# Mutations in a minibinder against Methyltransferase type 11

The target was Methyltransferase type 11 from an unclassified Picosynechococcus.

Target sequence: MNLKNQCPVCSAKDAQFLFSLKTGQLIKCSQCHLIYFTPRPSLQQLEEFYNSEDYRNEFSESLMSGTEFATNRYLHFEKALKKYIPKILNQPSRKLLDIGCGTGDFLKAAQDHNWQVSGTEISSLASTKANQKLGKDCIISGEILSLNLPYNHYDVITLYHVIEHLINPNLLIQKAYQLLKPGGIFFIETPNIAGFGAKIKGKEWSQVKPPEHITYFQPNSLRYCLQLADFKTNFIFTASPSIIESTKDMSPIKRKITNAFYQFFPLINMGALLQSISIKTQ

Starting binder sequence: MFFFDLDDDEREDIRRRWRNPRYRRILRRYFRFFARLFLFFYRNNPRFRRRFDRYFDKADDFERGRLSYEEQVAFILDFFYLLFNFL

Computed backbone of the complex, before any changes:
Amino acid sequence: MNLKNQCPVCSAKDAQFLFSLKTGQLIKCSQCHLIYFTPRPSLQQLEEFYNSEDYRNEFSESLMSGTEFATNRYLHFEKALKKYIPKILNQPSRKLLDIGCGTGDFLKAAQDHNWQVSGTEISSLASTKANQKLGKDCIISGEILSLNLPYNHYDVITLYHVIEHLINPNLLIQKAYQLLKPGGIFFIETPNIAGFGAKIKGKEWSQVKPPEHITYFQPNSLRYCLQLADFKTNFIFTASPSIIESTKDMSPIKRKITNAFYQFFPLINMGALLQSISIKTQ
Amino acid sequence: MFFFDLDDDEREDIRRRWRNPRYRRILRRYFRFFARLFLFFYRNNPRFRRRFDRYFDKADDFERGRLSYEEQVAFILDFFYLLFNFL
């Protein structure tokens, strides 16, 4: 046991060992129950990883999922807003910031639905492609904490599959709080370590991949992190990813059975995707 | 073959949802559907039956309605694990 462990969210040092990996281990904070990888990489090591040619090539290949995936992500986001805070969709001007926006596919779908879009992206390759797609000056290249962005400015901030990469997730959440207008919305999506896939596969779960993923959230640890950053109203839920591609070659009966499985998990809060809608106080 | 046990937070979340009549109706439909699916595979597939035989008393209790809702969820998770690794 490494007695020098410090939880990246609550600073507690006591943690339960879960399992070993090639370059470290996953441990669970005894106080807030956050699961995290230790030893944690430096910020410089993460920047070198995400700007490496090998990562860029793998990332570029993964982005071939295209417009249909991004459109479905946007529609799911809009449906969640309708359920929990529908009046945000009735505003005549809606400013959206997507932190870690990649090549801007989600933002393009949002722009097509009358959002005023902005994004930040640490990869200069990705941010260049995003600006080409969205129009000039929508995307700022750089790490969100180092950027000079306007306070109390955005109606919605989205964070899709970013928080699991962060050394200090609470600093980003605090920044998002500052950038939001009073009454503004923070939307997060991240892998759910309490989901069915994680439960049955353990260290073999595809989302257990340090140094890329170093913080592993579940409903209660995400709620705690958001509350620590002064988000007092938080809707925490889980969802299943689309299974259309993975089931397209199945018989109709097998596809129906598989869909029933994936629709069941969110009902017991074990969907593979952990999501939140958080509201900045007025 | 063992799944992880549900922890205290997961058990409490299931009990809370069971106390909600809307969720209870939805969960009962899923439980009924999965009970029929389990019986189909258990009766018609010898490889599935051999893998699931160690859970025989659980399967009998599930069919007879003797399991708490937490136990029904745990049984269904075990069944999903076996089914997905079998298929």

All structures and outcomes were computed rather than measured, with each effect judged by comparing predicted interfaces.

## Step 1: Y30H

The binder mutation Y30H ranked better than the starting design and became the baseline. In helix 2, tyrosine had lain against target A260, Q263, F264 and L267, whereas histidine kept only the last two. Binder R17 also lost contact with target I268. The smaller, more polar ring may have fitted more comfortably, although the contacts alone did not explain the gain.

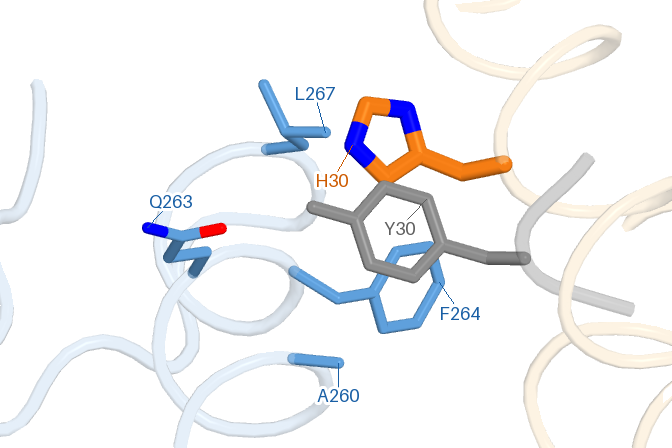
Y30H beside target A260, Q263, F264 and L267, with the old side chain in gray, the new one in orange and target residues in blue. Only one of the repeated predictions is pictured each time, with dashes for its possible hydrogen bonds; only those that persist from model to model count as bonds in the text.

## Step 2: F79M

F79M scored below the baseline and was discarded. The phenylalanine in helix 4 had rested against target F261, which methionine only grazed. A flexible chain was probably a poor substitute for the contact between two aromatic rings.

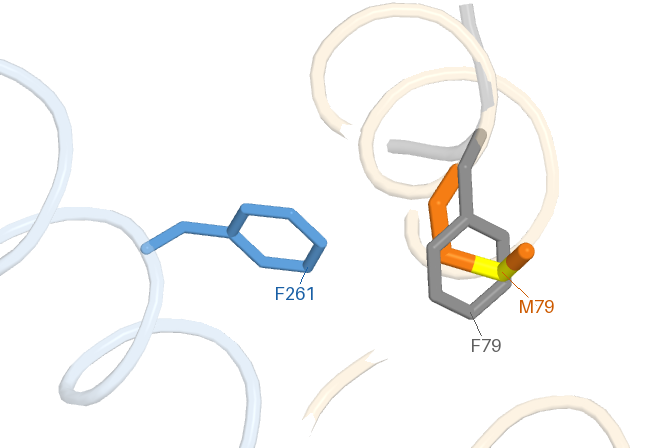
F79M beside target F261.

## Step 3: D53S+I76V

The modelled interface improved with D53S+I76V, and both mutations were kept. Position 53, in helix 3, had no stable target contact in either form, while valine in helix 4 retained isoleucine's contacts with target F261 and F264. Elsewhere, binder F84 gained packing against target M250 and a backbone hydrogen bond to target K254, and binder L37 left target I257. The smaller valine may have let the helix settle differently, but neither mutation was tested alone.

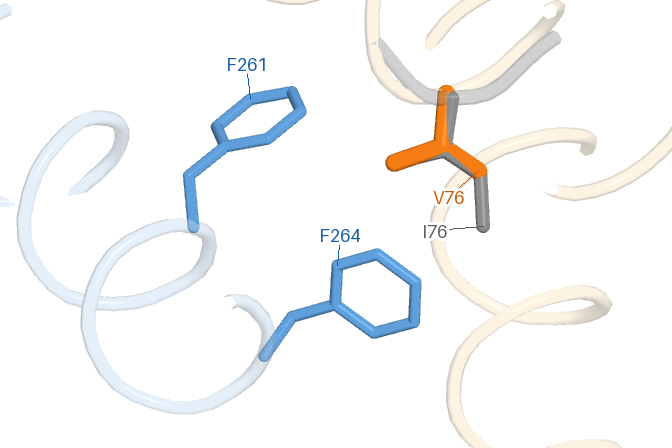
I76V beside target F261 and F264.

## Step 4: L6F

L6F was predicted to be neutral and was not adopted. This loop leucine had brushed target K199 and M270. Phenylalanine leaned more fully on K199, but binder E10 lost its contact with target M270, so gain and loss may have cancelled.

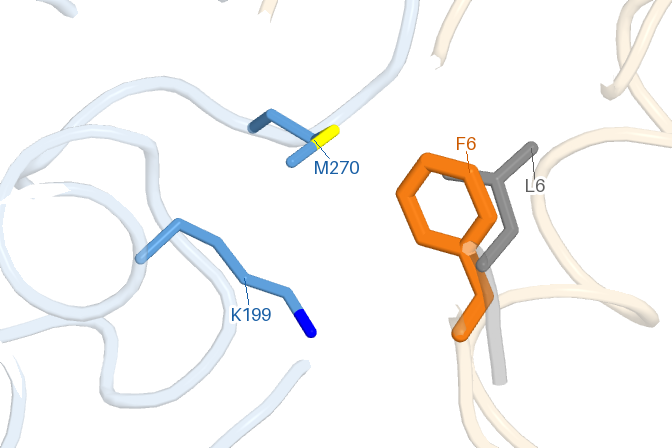
L6F near target K199 and M270.

## Step 5: F79P

F79P ranked far worse, leaving the baseline unchanged. Phenylalanine had contacted target F261, but the variant could not be placed reliably on the target. Proline lacks the backbone amide hydrogen used in helical bonding, so it probably disturbed helix 4 as well as removing the aromatic ring.

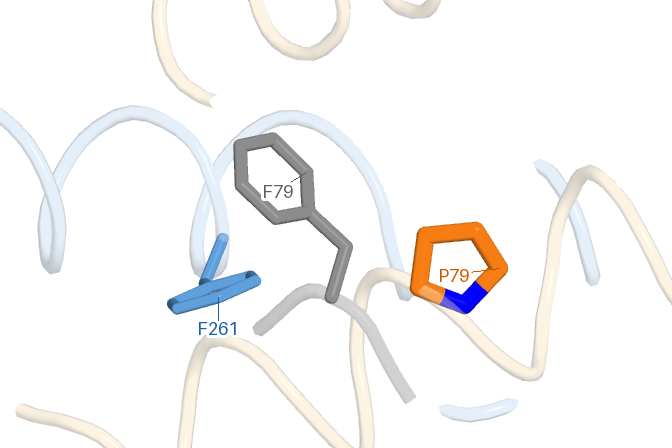
F79P with target F261.

## Step 6: F4I+D13Y

F4I+D13Y was predicted to boost binding, and the pair entered the baseline. At loop position 4, isoleucine preserved contacts with target F196 and K199 but gave up I200. In helix 1, aspartate had met only target N269, whereas tyrosine also reached I268. Binder D9 lost a salt bridge to target K28 and hydrogen bonds to target H33 and Q218. Added nonpolar packing may have outweighed these losses, though the contributions of the two mutations could not be separated.

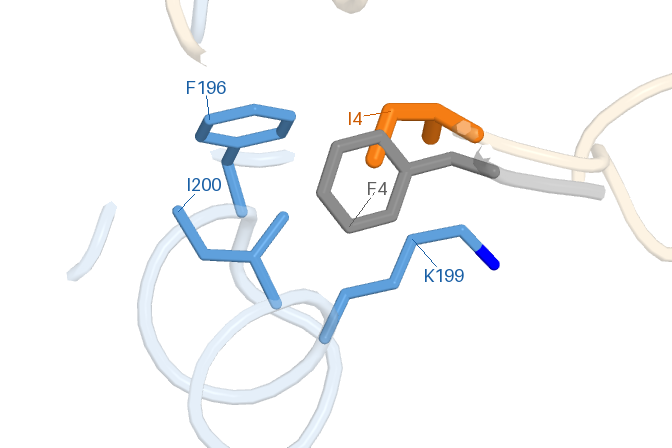
F4I beside target F196, K199 and I200.

## Step 7: D9E+F34Y

With D9E+F34Y the modelled interface deteriorated sharply, and the pair was dropped. The longer glutamate in helix 1 made fuller contact with target N220. In helix 2, F34 had nestled among target A260, F261 and F264; tyrosine formed a hydrogen bond to the A260 backbone but lost F261. Binder V76 and F79 also lost that target ring, suggesting that the added hydroxyl unsettled a hydrophobic cluster, although D9E may have contributed.

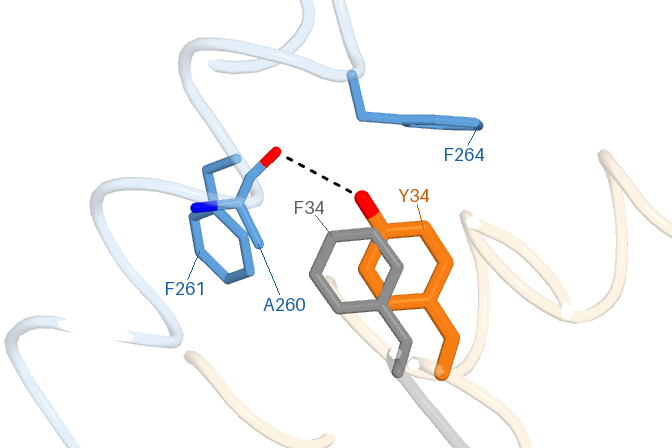
F34Y among target A260, F261 and F264.

## Step 8: I14L+V76Y+L77Y

I14L+V76Y+L77Y scored far below the baseline and was rejected. I14 in helix 1 had touched target I268. In helix 4, V76 had met target F261 and F264, and L77 had met target F196, F265, I268 and M270. The variant gave no trustworthy arrangement from which to read new contacts. Two bulky tyrosines plausibly overfilled this nonpolar region, but no mutation was isolated.

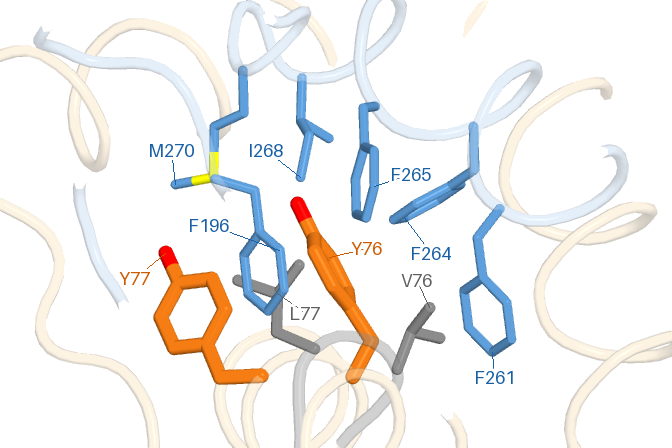
L77Y and V76Y, overlaid on the earlier design's pose, with target F196, F261, F264, F265, I268 and M270.

## Step 9: Y13D+H30F

Y13D+H30F was predicted to be strongly deleterious, and the baseline stood. Restoring aspartate at position 13 exchanged packing on target I268 and N269 for glancing contacts with target P219, N220 and N269. Phenylalanine at position 30 retained target F264 and L267 and added Q263. Both the lost tyrosine packing and the return to a larger ring at position 30 could have been costly.

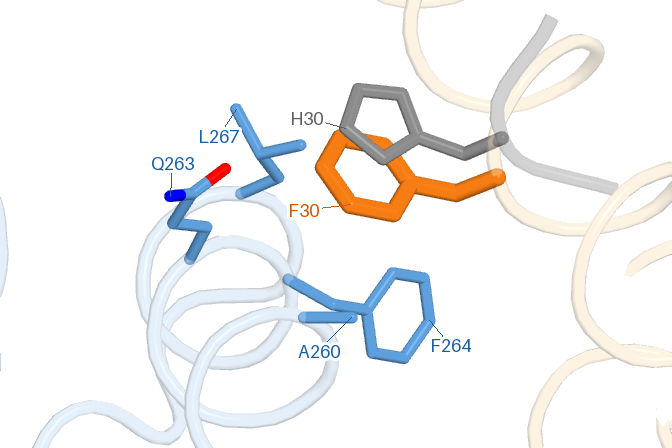
H30F beside target A260, Q263, F264 and L267.

## Step 10: R17A+F80M

R17A+F80M ranked worse and was set aside. R17 in helix 1 had lain against target L267 and hydrogen-bonded to its backbone, while alanine made no lasting contact. Methionine at position 80 in helix 4 kept the same target partners, F196, F261 and F265. The decline could have reflected the missing arginine contacts, a poorer fit among those aromatic rings, or both.

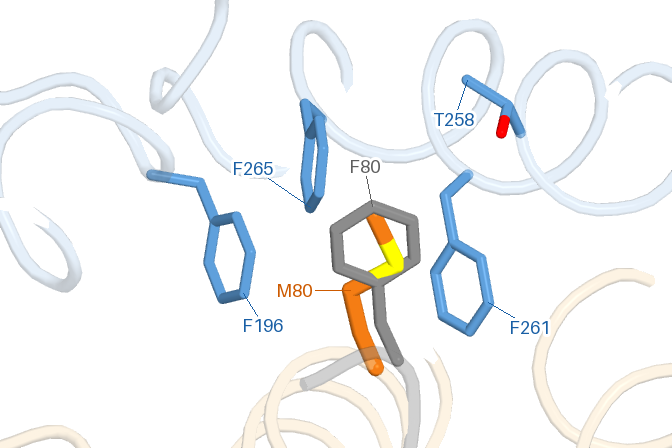
F80M with target F196, T258, F261 and F265.

## Step 11: Y13R+K58L+F84L

Y13R+K58L+F84L scored about level with the baseline and was not carried forward. Arginine at position 13 lost target I268 and only skimmed A194 and N269. Position 58 in helix 3 had no settled target contact before or after. In helix 4, F84 had packed against target M250 and K254, whereas leucine lightly touched K254 and T258. Binder R17 gained a hydrogen bond to the backbone of target P266, so the two lost rings were perhaps dispensable or compensated for.

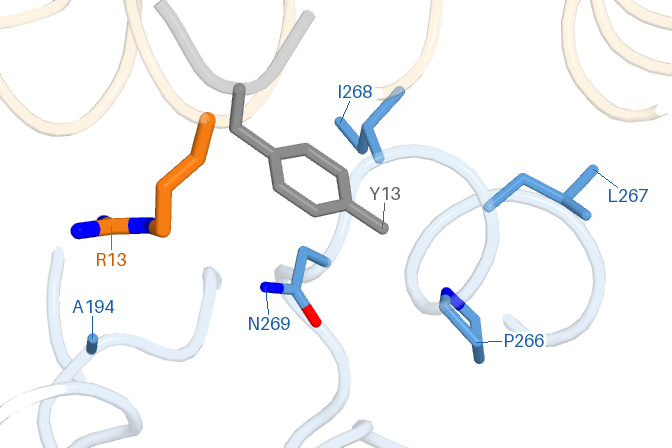
Y13R near target A194, P266, L267, I268 and N269.

## Step 12: Y23D+H30D

Y23D+H30D was predicted to diminish binding greatly, and neither mutation was retained. Position 23 in helix 2 had no persistent target contact in either form. Aspartate at position 30 kept target F264 but lost L267. A charge beside these nonpolar residues was probably unfavorable, and two aspartates may also have weakened the helix.

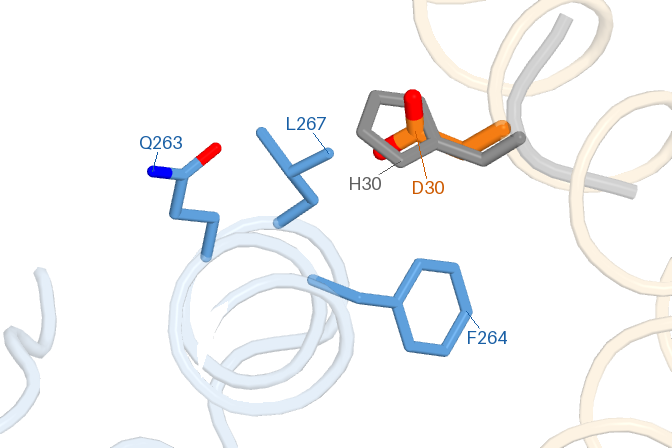
H30D beside target Q263, F264 and L267.

## Step 13: L77G

The modelled interface deteriorated with L77G, so leucine stayed. Its contacts with target F196, F265, I268 and M270 gave way to marginal ones with I200 and F265. Glycine has no side chain and favors helices poorly, so it likely left a gap and loosened helix 4.

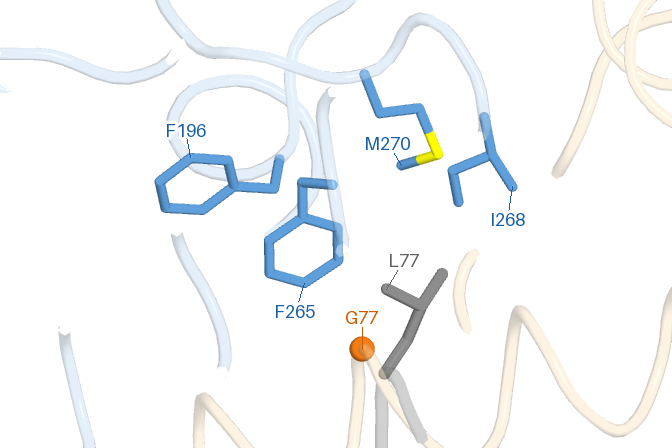
L77G among target F196, F265, I268 and M270.

## Step 14: D7N+Y69I+N85Q

D7N+Y69I+N85Q scored above the baseline and replaced it. Loop position 7 only grazed target K199 as either aspartate or asparagine, and positions 69 and 85 in helix 4 made no consistent target contact before or after. The contacts did not explain this gain.

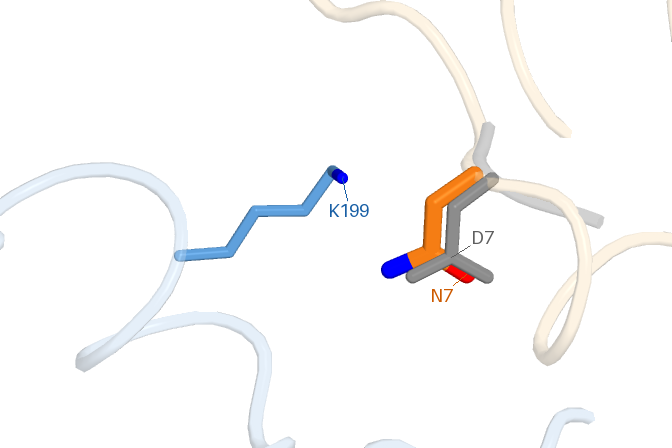
D7N near target K199.

## Step 15: R17A+Y81R

R17A+Y81R was predicted to be deleterious and was discarded. Alanine removed what had become a faint contact between R17 and target L267. In helix 4, arginine at position 81 lay against target I200, as tyrosine had. However, binder I4 lost target F196 and K199, and binder E10 lost its packing on K199. A new positive charge near that lysine may have disturbed the region, but R17A, shared with step 10, could also have been responsible.

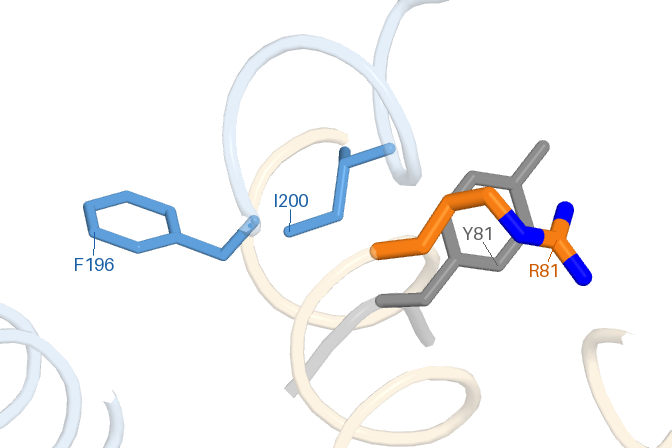
Y81R beside target F196 and I200.

## The accumulated mutations

The best design was the baseline from step 14, carrying F4I+D7N+D13Y+Y30H+D53S+Y69I+I76V+N85Q. It ranked far better than the start, and its interface was predicted with confidence.

Final binder sequence: MFFIDLNDDEREYIRRRWRNPRYRRILRRHFRFFARLFLFFYRNNPRFRRRFSRYFDKADDFERGRLSIEEQVAFVLDFFYLLFQFL

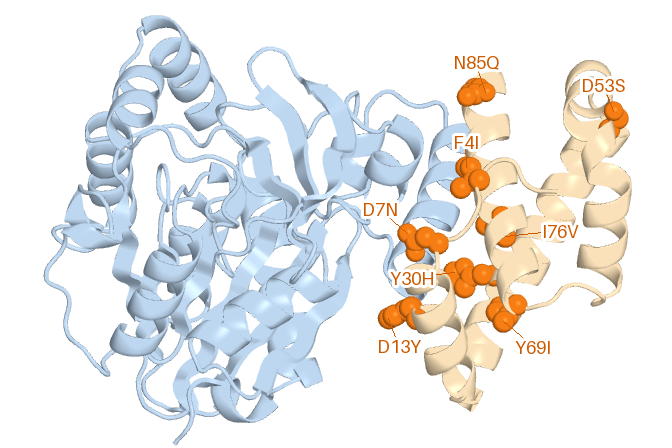
The final complex, with the target in pale blue, the binder in pale orange and side chains that differ from the start as orange spheres.

## What the predictions favored

The predictions favored a hydrophobic face on binder helices 2 and 4, covering the target's helical surface from I257 to I268, together with F196 and I200. At its center, binder F34, V76, L77, F79 and F80 met the target's phenylalanines. Single mutations gave the clearest preferences: phenylalanine over methionine or proline at 79, leucine over glycine at 77, and histidine over tyrosine at 30. Combined mutations pointed less firmly to phenylalanine at 34 and 80 and a small aliphatic residue at 76.

Around this center, binder I4 and Y81 covered target I200, binder E10 formed a salt bridge with target K199, and binder Y13 lay against target I268 and N269, although arginine at 13 was tolerated in one combination. Keeping binder R17 appeared prudent, since both variants lacking it ranked worse.

The predictions argued against proline or glycine within helix 4 and, more tentatively, against tyrosine at 34, 76 or 77, aspartate or phenylalanine at 30, and arginine at 81. At the center of this site, they favored nonpolar side chains of fitting size over added bulk or polar groups.